The target was a helix-turn-helix transcriptional regulator from Anaerococcus.

Target sequence: MKEGRFKGVVVIEKVNKRLGNKLRRLRENNGKTQKSLSELFGISVSAISMYETGYRVPSDDIKKKYAAYFNVPVGDIFFAD

Starting antibody Fv, numbered sequentially along each chain: VH: EVQLVESGGGLVQPGGSLRLSCAASGFTFSSHDMHWVRQAPGKGLEWVAVIINKEDTIAYADSVKGRFTISADTSKNTAYLQMNSLRAEDTAVYYCARDYSYDDPYIAYWGQGTLVTVSS VL: DIQMTQSPSSLSASVGDRVTITCRASQDIIDVLAWYQQKPGKAPKLLIYSADKLQSGVPSRFSGSGSGTDFTLTISSLQPEDFATYYCQQHYNYPWTFGQGTKVEIK

Backbone model:
């Protein structure tokens, strides 16, 4: 019997590499290290690494920080194809 | 109070299967990452797998890929480890563990462990 | 995968001694390193996160330092309850990995 994610969620081993690469490029193109960004956002370097490798999507509060700091609408970063 | 209670360990033959459970309480289960970490008798810690409940993403150690499946049932506040094609080297105490927080995901809480013995 | 190598594998020390354990990552993990203490028959306990940050409730005689690839756990004055095995762990990239452990024994 396969066990897993029963409650209405089809859990696929997925990694959102497209968003992750977009966040990495946004940071790198603005000359920021993961450490400096972690300090600005008040989150761990581990969290930023997980965003940029696609294993984790930033919380709504952190999405707002990306948008404000990089001066790009939140929709263009997180909800655009 | 965060509590993690593993169960389902036991003796199994090589090639066999076993399912471990981790019953969780004292926190919002769907907002946290659940890990399995194992320790062979007399040996060090080995990270096995994670399920990131909020994102439905999963990662495995190379030693278990294709044989082990991590899953969760958020309605039961329970994480699972399905172990198939078991080998002698899978013999270990299996710990369930939880992240500190979504923004600081280091492992901060541990269960008591459950022993899995794979032996002829 | 990121390999974590601890040194030494074991050490003997007396109560009151200063103890230093090192951990080396096979690649740059910035500061994404935790230290755990484990006593026989017990689950590990978190001591240090983010290389140098002390977990709540952990005595101040424990400290961590380092960045990049080289990290150190220091116990400034060893107490009887500190005889245990210590593990470093990186959580920068999956798969997460632990060091092999350092057993601290009474002399």
């Amino acid at each position: 019997m396969k066990e897993g994610r029963f409650k209405g969620v089809v859990v696929i081993e997925k990694v959102n590499k497209r968003l992750g690469n977009k966040l990495r490029r946004l940071r790198e193109n603005n000359g920021k290290t993961q450490k400096s960004l972690s300090e600005l956002f008040g989150i761990s370097v581990s969290a930023i690494s997980m965003y940029e490798t696609g294993y984790r999507v930033p919380s709504d509060d952190i999405k707002k920080k990306y948008a404000a700091y990089f001066n790009v609408p939140v929709g263009d970063i997180f909800f655009a194809d | 109070e965060v509590q993690l209670v593993e169960s389902g360990g036991g003796l199994v033959q090589p090639g066999g299967s076993l399912r471990l459970s981790c019953a969780a309480s004292g926190f919002t289960f769907s907002s946290h990452d659940m890990h399995w970490v194992r320790q062979a008798p007399g040996k060090g810690l080995e990270w096995v797998a994670v399920i990131i409940n909020k994102e439905d993403t999963i990662a495995y150690a190379d030693s278990v890929k294709g044989r082990f499946t991590i899953s969760a049932d958020t309605s039961k506040n329970t994480a699972y480890l399905q172990m198939n094609s078991l080998r002698a080297e899978d013999t270990a105490v299996y710990y369930c563990a939880r992240d500190y927080s979504y923004d600081d995901p280091y492992i901060a809480y541990w269960g008591q462990g459950t022993l899995v013995t794979v032996s002829s | 995968d990121i390999q974590m190598t601890q040194s030494p594998s074991s050490l003997s020390a007396s109560v009151g001694d200063r103890v230093t354990i090192t951990c080396r990552a096979s690649q740059d993990i910035i500061d994404v390193l935790a230290w755990y203490q484990q006593k026989p028959g017990k689950a590990p306990k978190l001591l240090i996160y983010s290389a140098d940050k002390l977990q709540s409730g952990v005595p101040s005689r424990f400290s961590g330092s380092g960045s990049g690839t080289d990290f150190t756990l220091t116990i400034s004055s060893l107490q009887p309850e500190d005889f245990a095995t210590y593990y470093c762990q990186q959580h920068y990239n999956y798969p997460w990995t632990f060091g092999q452990g350092t057993k601290v024994e009474i002399k």

Every structure and every effect on binding described here was a computational prediction, not a measurement.

## Candidate 1: VH 56 and 58

Swapping in VH p.Asp56Gly/p.Ile58Thr gave a stronger predicted binder, which became the baseline. In CDR-H2, Asp56 had made no steady contact, and Gly56 only grazed the target's Lys14. Position 58 kept brushing the target's Tyr55, while VH Asp73 left the target's Phe6. These contacts explained little, and neither mutation could be credited alone.

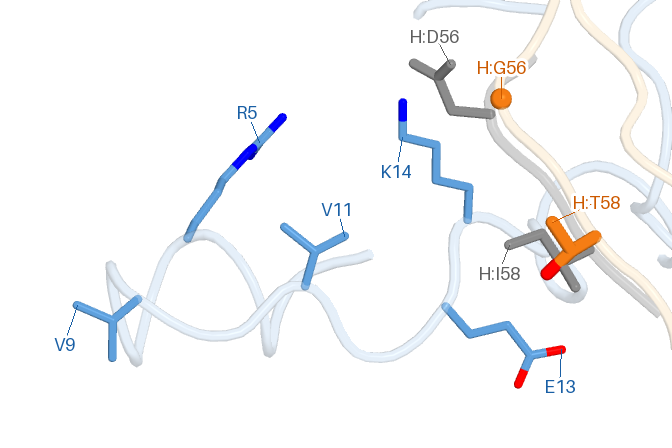
VH p.Asp56Gly/p.Ile58Thr near the target's Glu13 and Lys14, with old side chains gray, new ones orange and target residues blue. These views use one predicted model apiece and draw its polar contacts as dashes; the description keeps to bonds found in a majority of the models.

## Candidate 2: VL 31

With VL p.Asp31Gln made, the binder was predicted to bind far worse. This CDR-L1 aspartate had formed a salt bridge with Lys35 on a target helix. Glutamine offered a hydrogen bond instead, and its extra length may have fitted poorly.

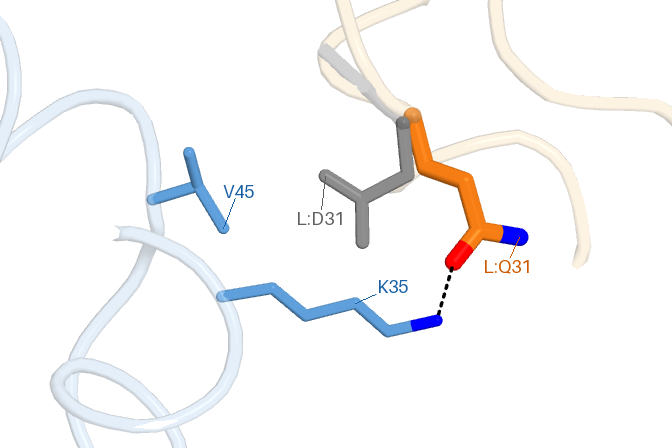
VL p.Asp31Gln with the target's Lys35 and Val45.

## Candidate 3: VH 103

Relative to the baseline, VH p.Asp103Leu made the modelled interaction much weaker. Leucine still packed against the target's Ile43 and kept one hydrogen bond to its Ser44, but the backbone-to-backbone bond with that serine disappeared. Aspartate may have held CDR-H3 in the shape needed to pair with this target loop.

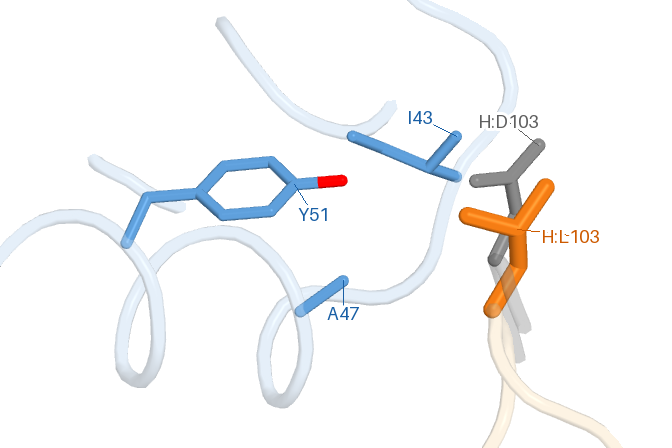
VH p.Asp103Leu with the target's Ile43, Ala47 and Tyr51.

## Candidate 4: VL 94

The binder bearing VL p.Tyr94Lys was predicted to stick far less well than the baseline. The CDR-L3 tyrosine had rested against the target's Met50 and Tyr55, whereas lysine kept only Tyr55. The pose shifted, adding CDR-H3 contacts but breaking the hydrogen bond from VL Asn93 to the target's Ser49. A flexible, charged chain probably covered this hydrophobic patch less well than a ring.

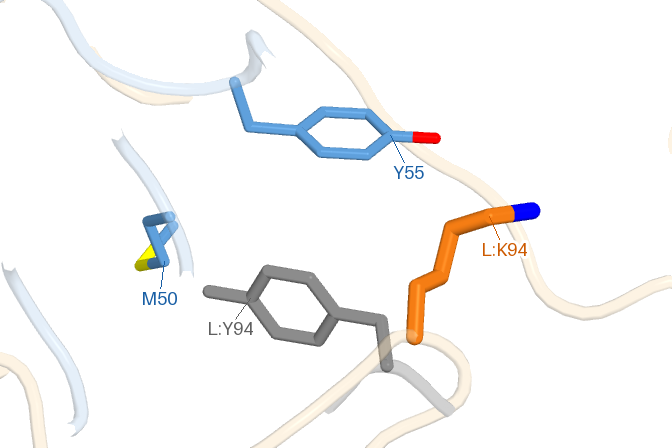
VL p.Tyr94Lys with the target's Met50 and Tyr55.

## Candidate 5: VH 105

Introducing VH p.Pro105Ile left a weaker binder in the prediction. Isoleucine kept the proline's packing on the target's Ser46 and Met50 and added its Ala47 and Arg56, though VL Ile30 lost touch with the target's Gln34. Proline's stiffening of CDR-H3 may have been worth more than the added contact.

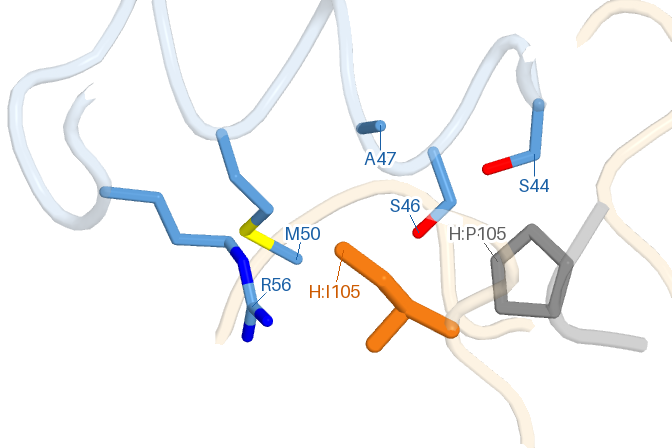
VH p.Pro105Ile with the target's Ser46, Ala47, Met50 and Arg56.

## Candidate 6: VL 32

Once VL p.Val32Ser was made, the binder was expected to bind better, and this became the baseline. Valine had packed against the target's Val45 and Ser46, which serine only skimmed. Meanwhile VL Asp31 reached the target's Val45 and VH Pro105 its Arg56. A smaller residue in CDR-L1 perhaps let the neighbours settle against the target.

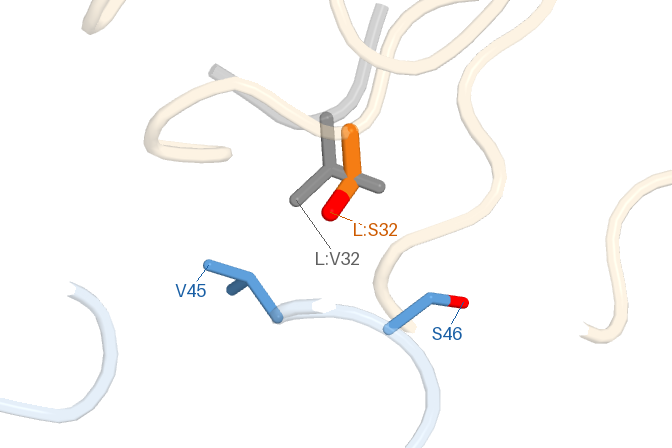
VL p.Val32Ser with the target's Val45 and Ser46.

## Candidate 7: VH 53

Compared with the baseline, VH p.Asn53Pro weakened the predicted interaction. Neither residue held a steady contact. Elsewhere, VH Asp103 gained a hydrogen bond to the target's Tyr51, but VH Ile52 left the target's Arg56 and VL His91 lost a hydrogen bond to its Ser46. Proline may have acted indirectly by reshaping CDR-H2.

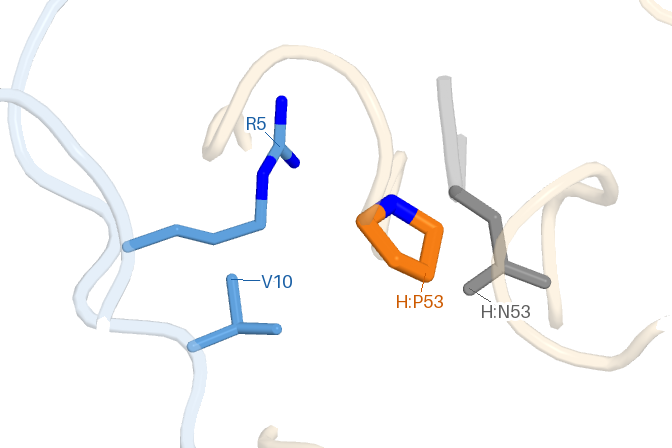
VH p.Asn53Pro with the target's Arg5 and Val10.

## Candidate 8: VL 91

The binder carrying VL p.His91Tyr stuck better in the model and became the baseline. Tyrosine kept this CDR-L3 position's backbone hydrogen bond to the target's Ser46 and replaced histidine's side-chain bond with packing. VL Ser32 now hydrogen-bonded to the backbone of that same serine, while VH Asp104 traded a hydrogen bond for packing on the target's Ser44. The larger ring plausibly made a snugger fit around the target's Ser46.

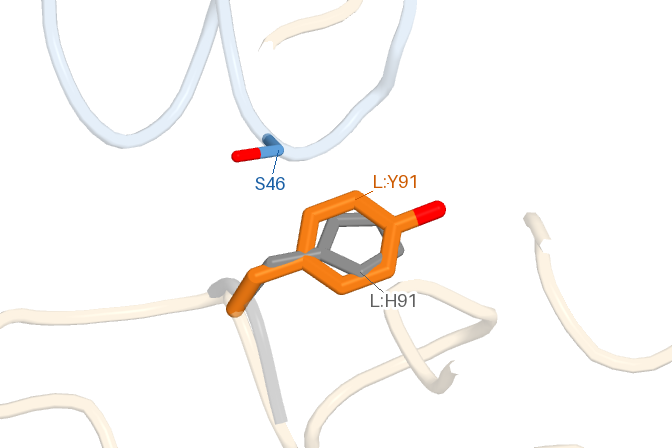
VL p.His91Tyr with the target's Ser46.

## Candidate 9: VH 58

Swapping in VH p.Thr58Pro left predicted binding much like that of the baseline, which was kept. Both residues merely brushed the target's Tyr55, although VH Ile52 lost its packing on the target's Arg56. This peripheral position seemed to tolerate a constrained backbone.

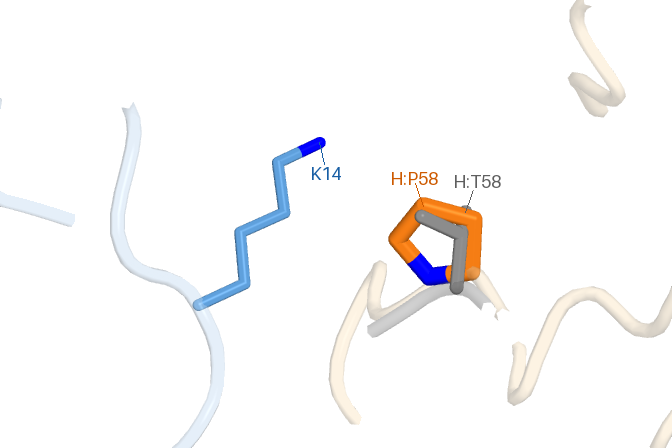
VH p.Thr58Pro with the target's Lys14.

## Candidate 10: VH 55 and 102

With VH p.Glu55Thr/p.Tyr102Gly made, the binder was expected to bind far worse. Glu55 had packed on the target's Val57, which threonine only grazed. Tyr102 had lain against the target's Arg56 and Val57 and hydrogen-bonded to the valine's backbone, but glycine kept only a main-chain bond to the arginine. VH Asp104 also left the target's Ser44. Both mutations loosened the hold on one target loop, so their shares could not be separated.

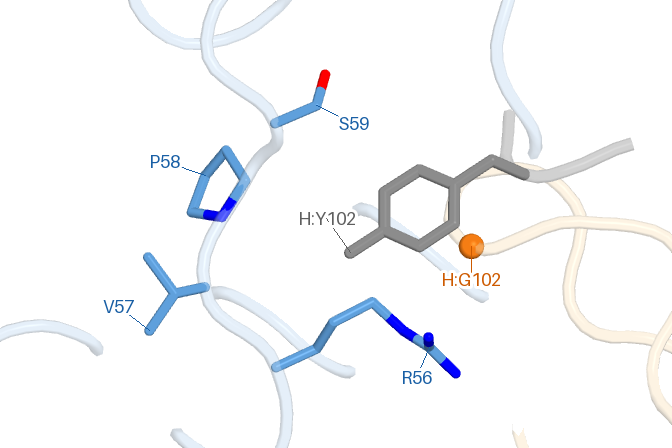
VH p.Tyr102Gly with the target's Arg56, Val57, Pro58 and Ser59.

## Candidate 11: VH 58

Relative to the baseline, VH p.Thr58Ile made the computed interaction neither stronger nor weaker, and threonine stayed. Either side chain only skimmed the target's Tyr55. Since this restored the starting residue, it hinted that the first candidate's gain had come from VH Gly56, though the baseline had changed in between.

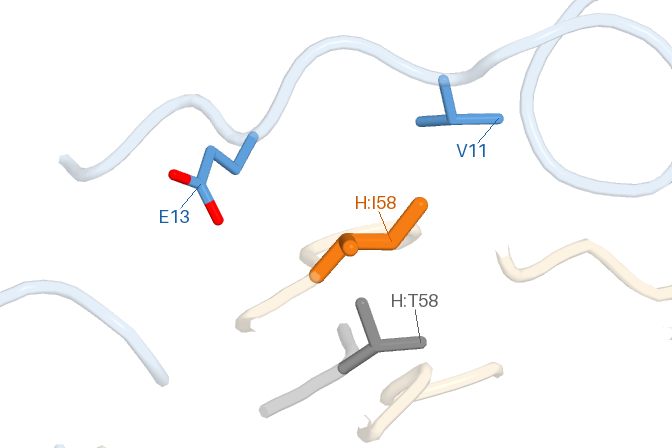
VH p.Thr58Ile with the target's Val11 and Glu13.

## Candidate 12: VL 96

The binder bearing VL p.Trp96Phe was predicted to stick about as well as the baseline, so tryptophan remained. Both CDR-L3 rings packed on the target's Met50, suggesting that either aromatic sufficed. VL Tyr94 gained a hydrogen bond to the target's Arg56, while VH Ile52 left its Tyr55.

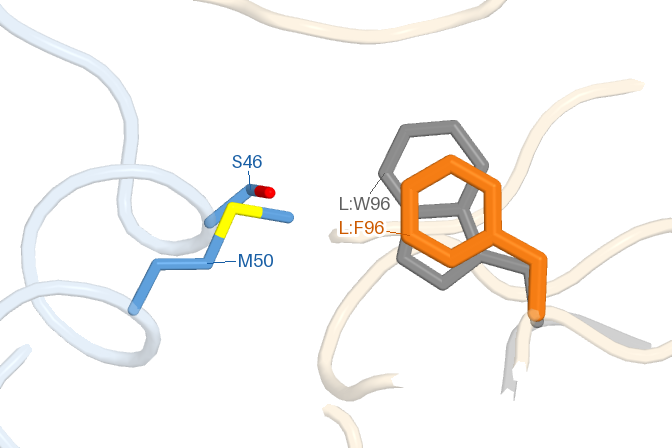
VL p.Trp96Phe with the target's Ser46 and Met50.

## Candidate 13: VL 31

Putting in VL p.Asp31Asn gave a predicted binder on a par with the baseline, and it was not adopted. Asparagine packed on the target's Lys35 without the salt bridge or the contact with its Val45, and VL Ile30 left the target's Gln34. Charge thus appeared dispensable in a side chain of aspartate's size and shape.

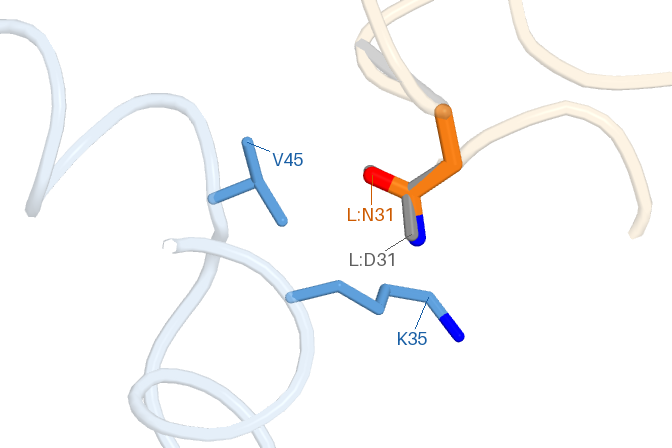
VL p.Asp31Asn with the target's Lys35 and Val45.

## Candidate 14: VH 103

When VH p.Asp103Gly was made, predicted binding became far worse. Aspartate had packed on the target's Ile43 and hydrogen-bonded through its backbone to the target's Ser44. With glycine, no reliable binding arrangement emerged, so new contacts could not be read. As with leucine, the loop may have lost a shape that aspartate supported.

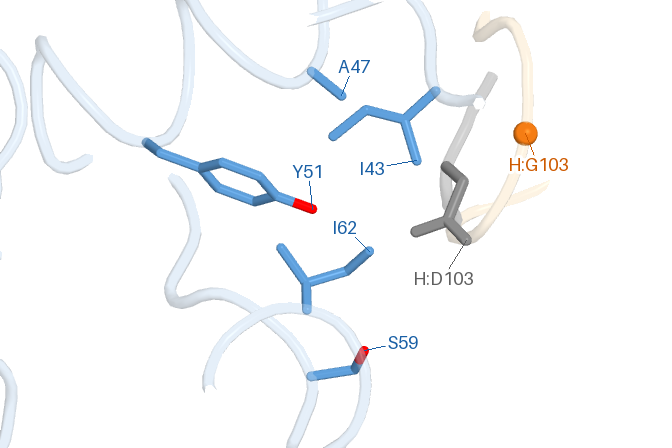
VH p.Asp103Gly with the target's Ile43, Ala47, Tyr51, Ser59 and Ile62.

## Candidate 15: VH 56 and 57

Against the baseline, VH p.Gly56Asp/p.Thr57Ile left the modelled interaction about as strong and was not carried forward. Asp56 formed a salt bridge with the target's Lys14, which glycine had only grazed. Ile57 kept threonine's packing on the target's Lys14 and Tyr55 and added its Val15, but had no hydroxyl to bond with the tyrosine's backbone. VH Ile52 also left the target's Arg56. Gains and losses may have cancelled, leaving glycine's own value uncertain.

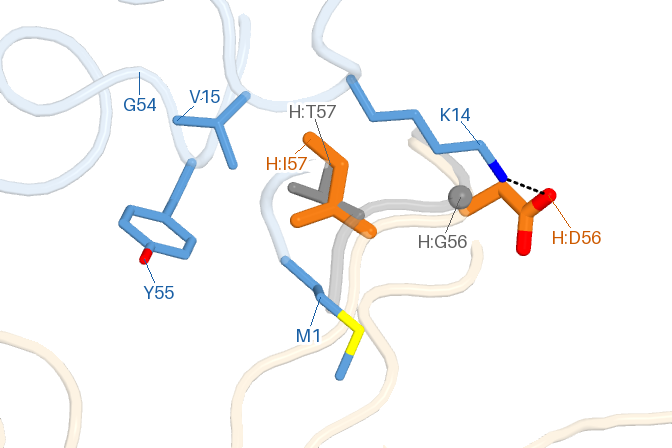
VH p.Gly56Asp/p.Thr57Ile with the target's Lys14, Val15 and Tyr55.

## Candidate 16: VL 32

The binder with VL p.Ser32Phe was expected to stick far worse than the baseline. Serine had hydrogen-bonded to the backbone of the target's Ser46, while phenylalanine yielded no dependable model of the complex. Together with serine's earlier edge over valine, this suggested little room beside the target helix.

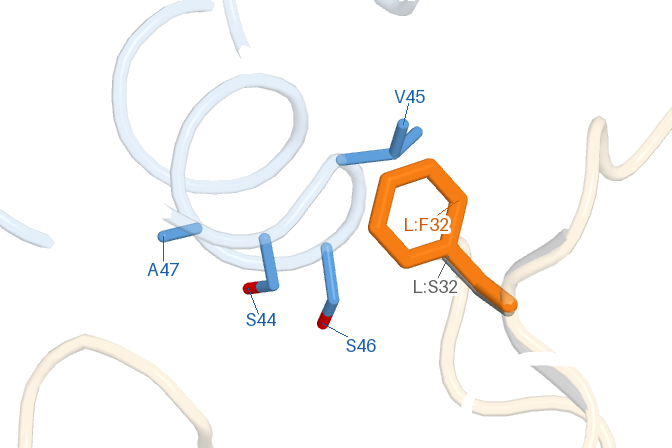
VL p.Ser32Phe laid onto the baseline's pose, with the target's Ser44, Val45, Ser46 and Ala47.

## Candidate 17: VL 31

Swapping in VL p.Asp31Thr produced a weaker predicted binder. The salt bridge to the target's Lys35 and the packing on its Val45 both faded to glancing contacts. Since neutral asparagine had been tolerated, geometry was the likelier cause, with threonine perhaps too short and glutamine too long.

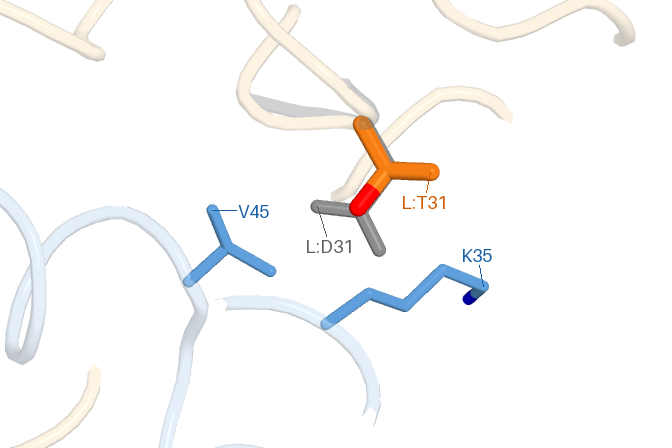
VL p.Asp31Thr with the target's Lys35 and Val45.

## Candidate 18: VH 100

With VH p.Tyr100Ala made, the binder was predicted to bind about equally well, and the baseline stood. Neither residue made steady contact with the target, so this ring seemed to contribute little despite sitting in CDR-H3.

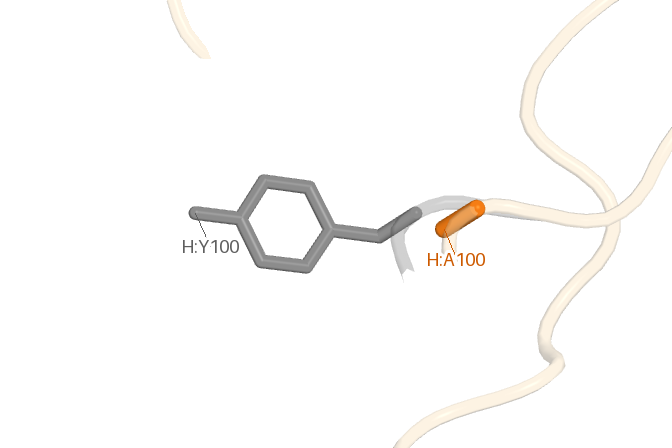
VH p.Tyr100Ala, with no target residue close enough to be drawn.

## What the predictions favored

The best design was candidate 8, combining VH p.Asp56Gly/p.Ile58Thr with VL p.Val32Ser/p.His91Tyr. Its interface was modelled with confidence, and its predicted binding was far better than the starting design's.

Final sequence: VH: EVQLVESGGGLVQPGGSLRLSCAASGFTFSSHDMHWVRQAPGKGLEWVAVIINKEGTTAYADSVKGRFTISADTSKNTAYLQMNSLRAEDTAVYYCARDYSYDDPYIAYWGQGTLVTVSS VL: DIQMTQSPSSLSASVGDRVTITCRASQDIIDSLAWYQQKPGKAPKLLIYSADKLQSGVPSRFSGSGSGTDFTLTISSLQPEDFATYYCQQYYNYPWTFGQGTKVEIK

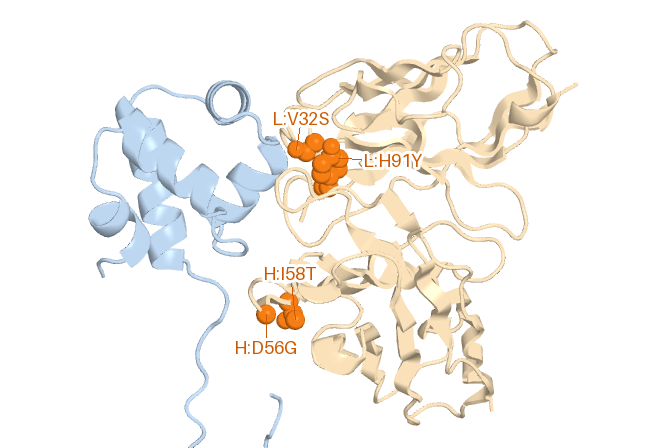
The whole final complex, with the target pale blue, the binder pale orange and side chains that differ from the start as orange spheres.

Around the target's Ser46, the predictions favored a small polar residue at VL 32, tyrosine at VL 91 and proline at VH 105. The target's Met50 and Tyr55 suited aromatic cover from VL Tyr94, with tryptophan or phenylalanine at VL 96 against the methionine. Its Lys35 was best met by aspartate or asparagine at VL 31, and its Ile43 and Ser44 by VH Asp103.

VH Tyr102 and Glu55 held the loop containing the target's Arg56 and Val57, though they were only tested together. VH Asp33's salt bridge to that arginine, and the hydrogen bonds from VL Tyr92 and Asn93 to the target's Gln34 and Ser49, also carried the modelled interface, but these residues were never mutated.

VH 58 and 100 tolerated change. The predictions argued against bulk at VL 32, glutamine or threonine at VL 31, lysine at VL 94, proline at VH 53, and replacing VH Asp103 or Pro105, even where the replacement touched more of the target.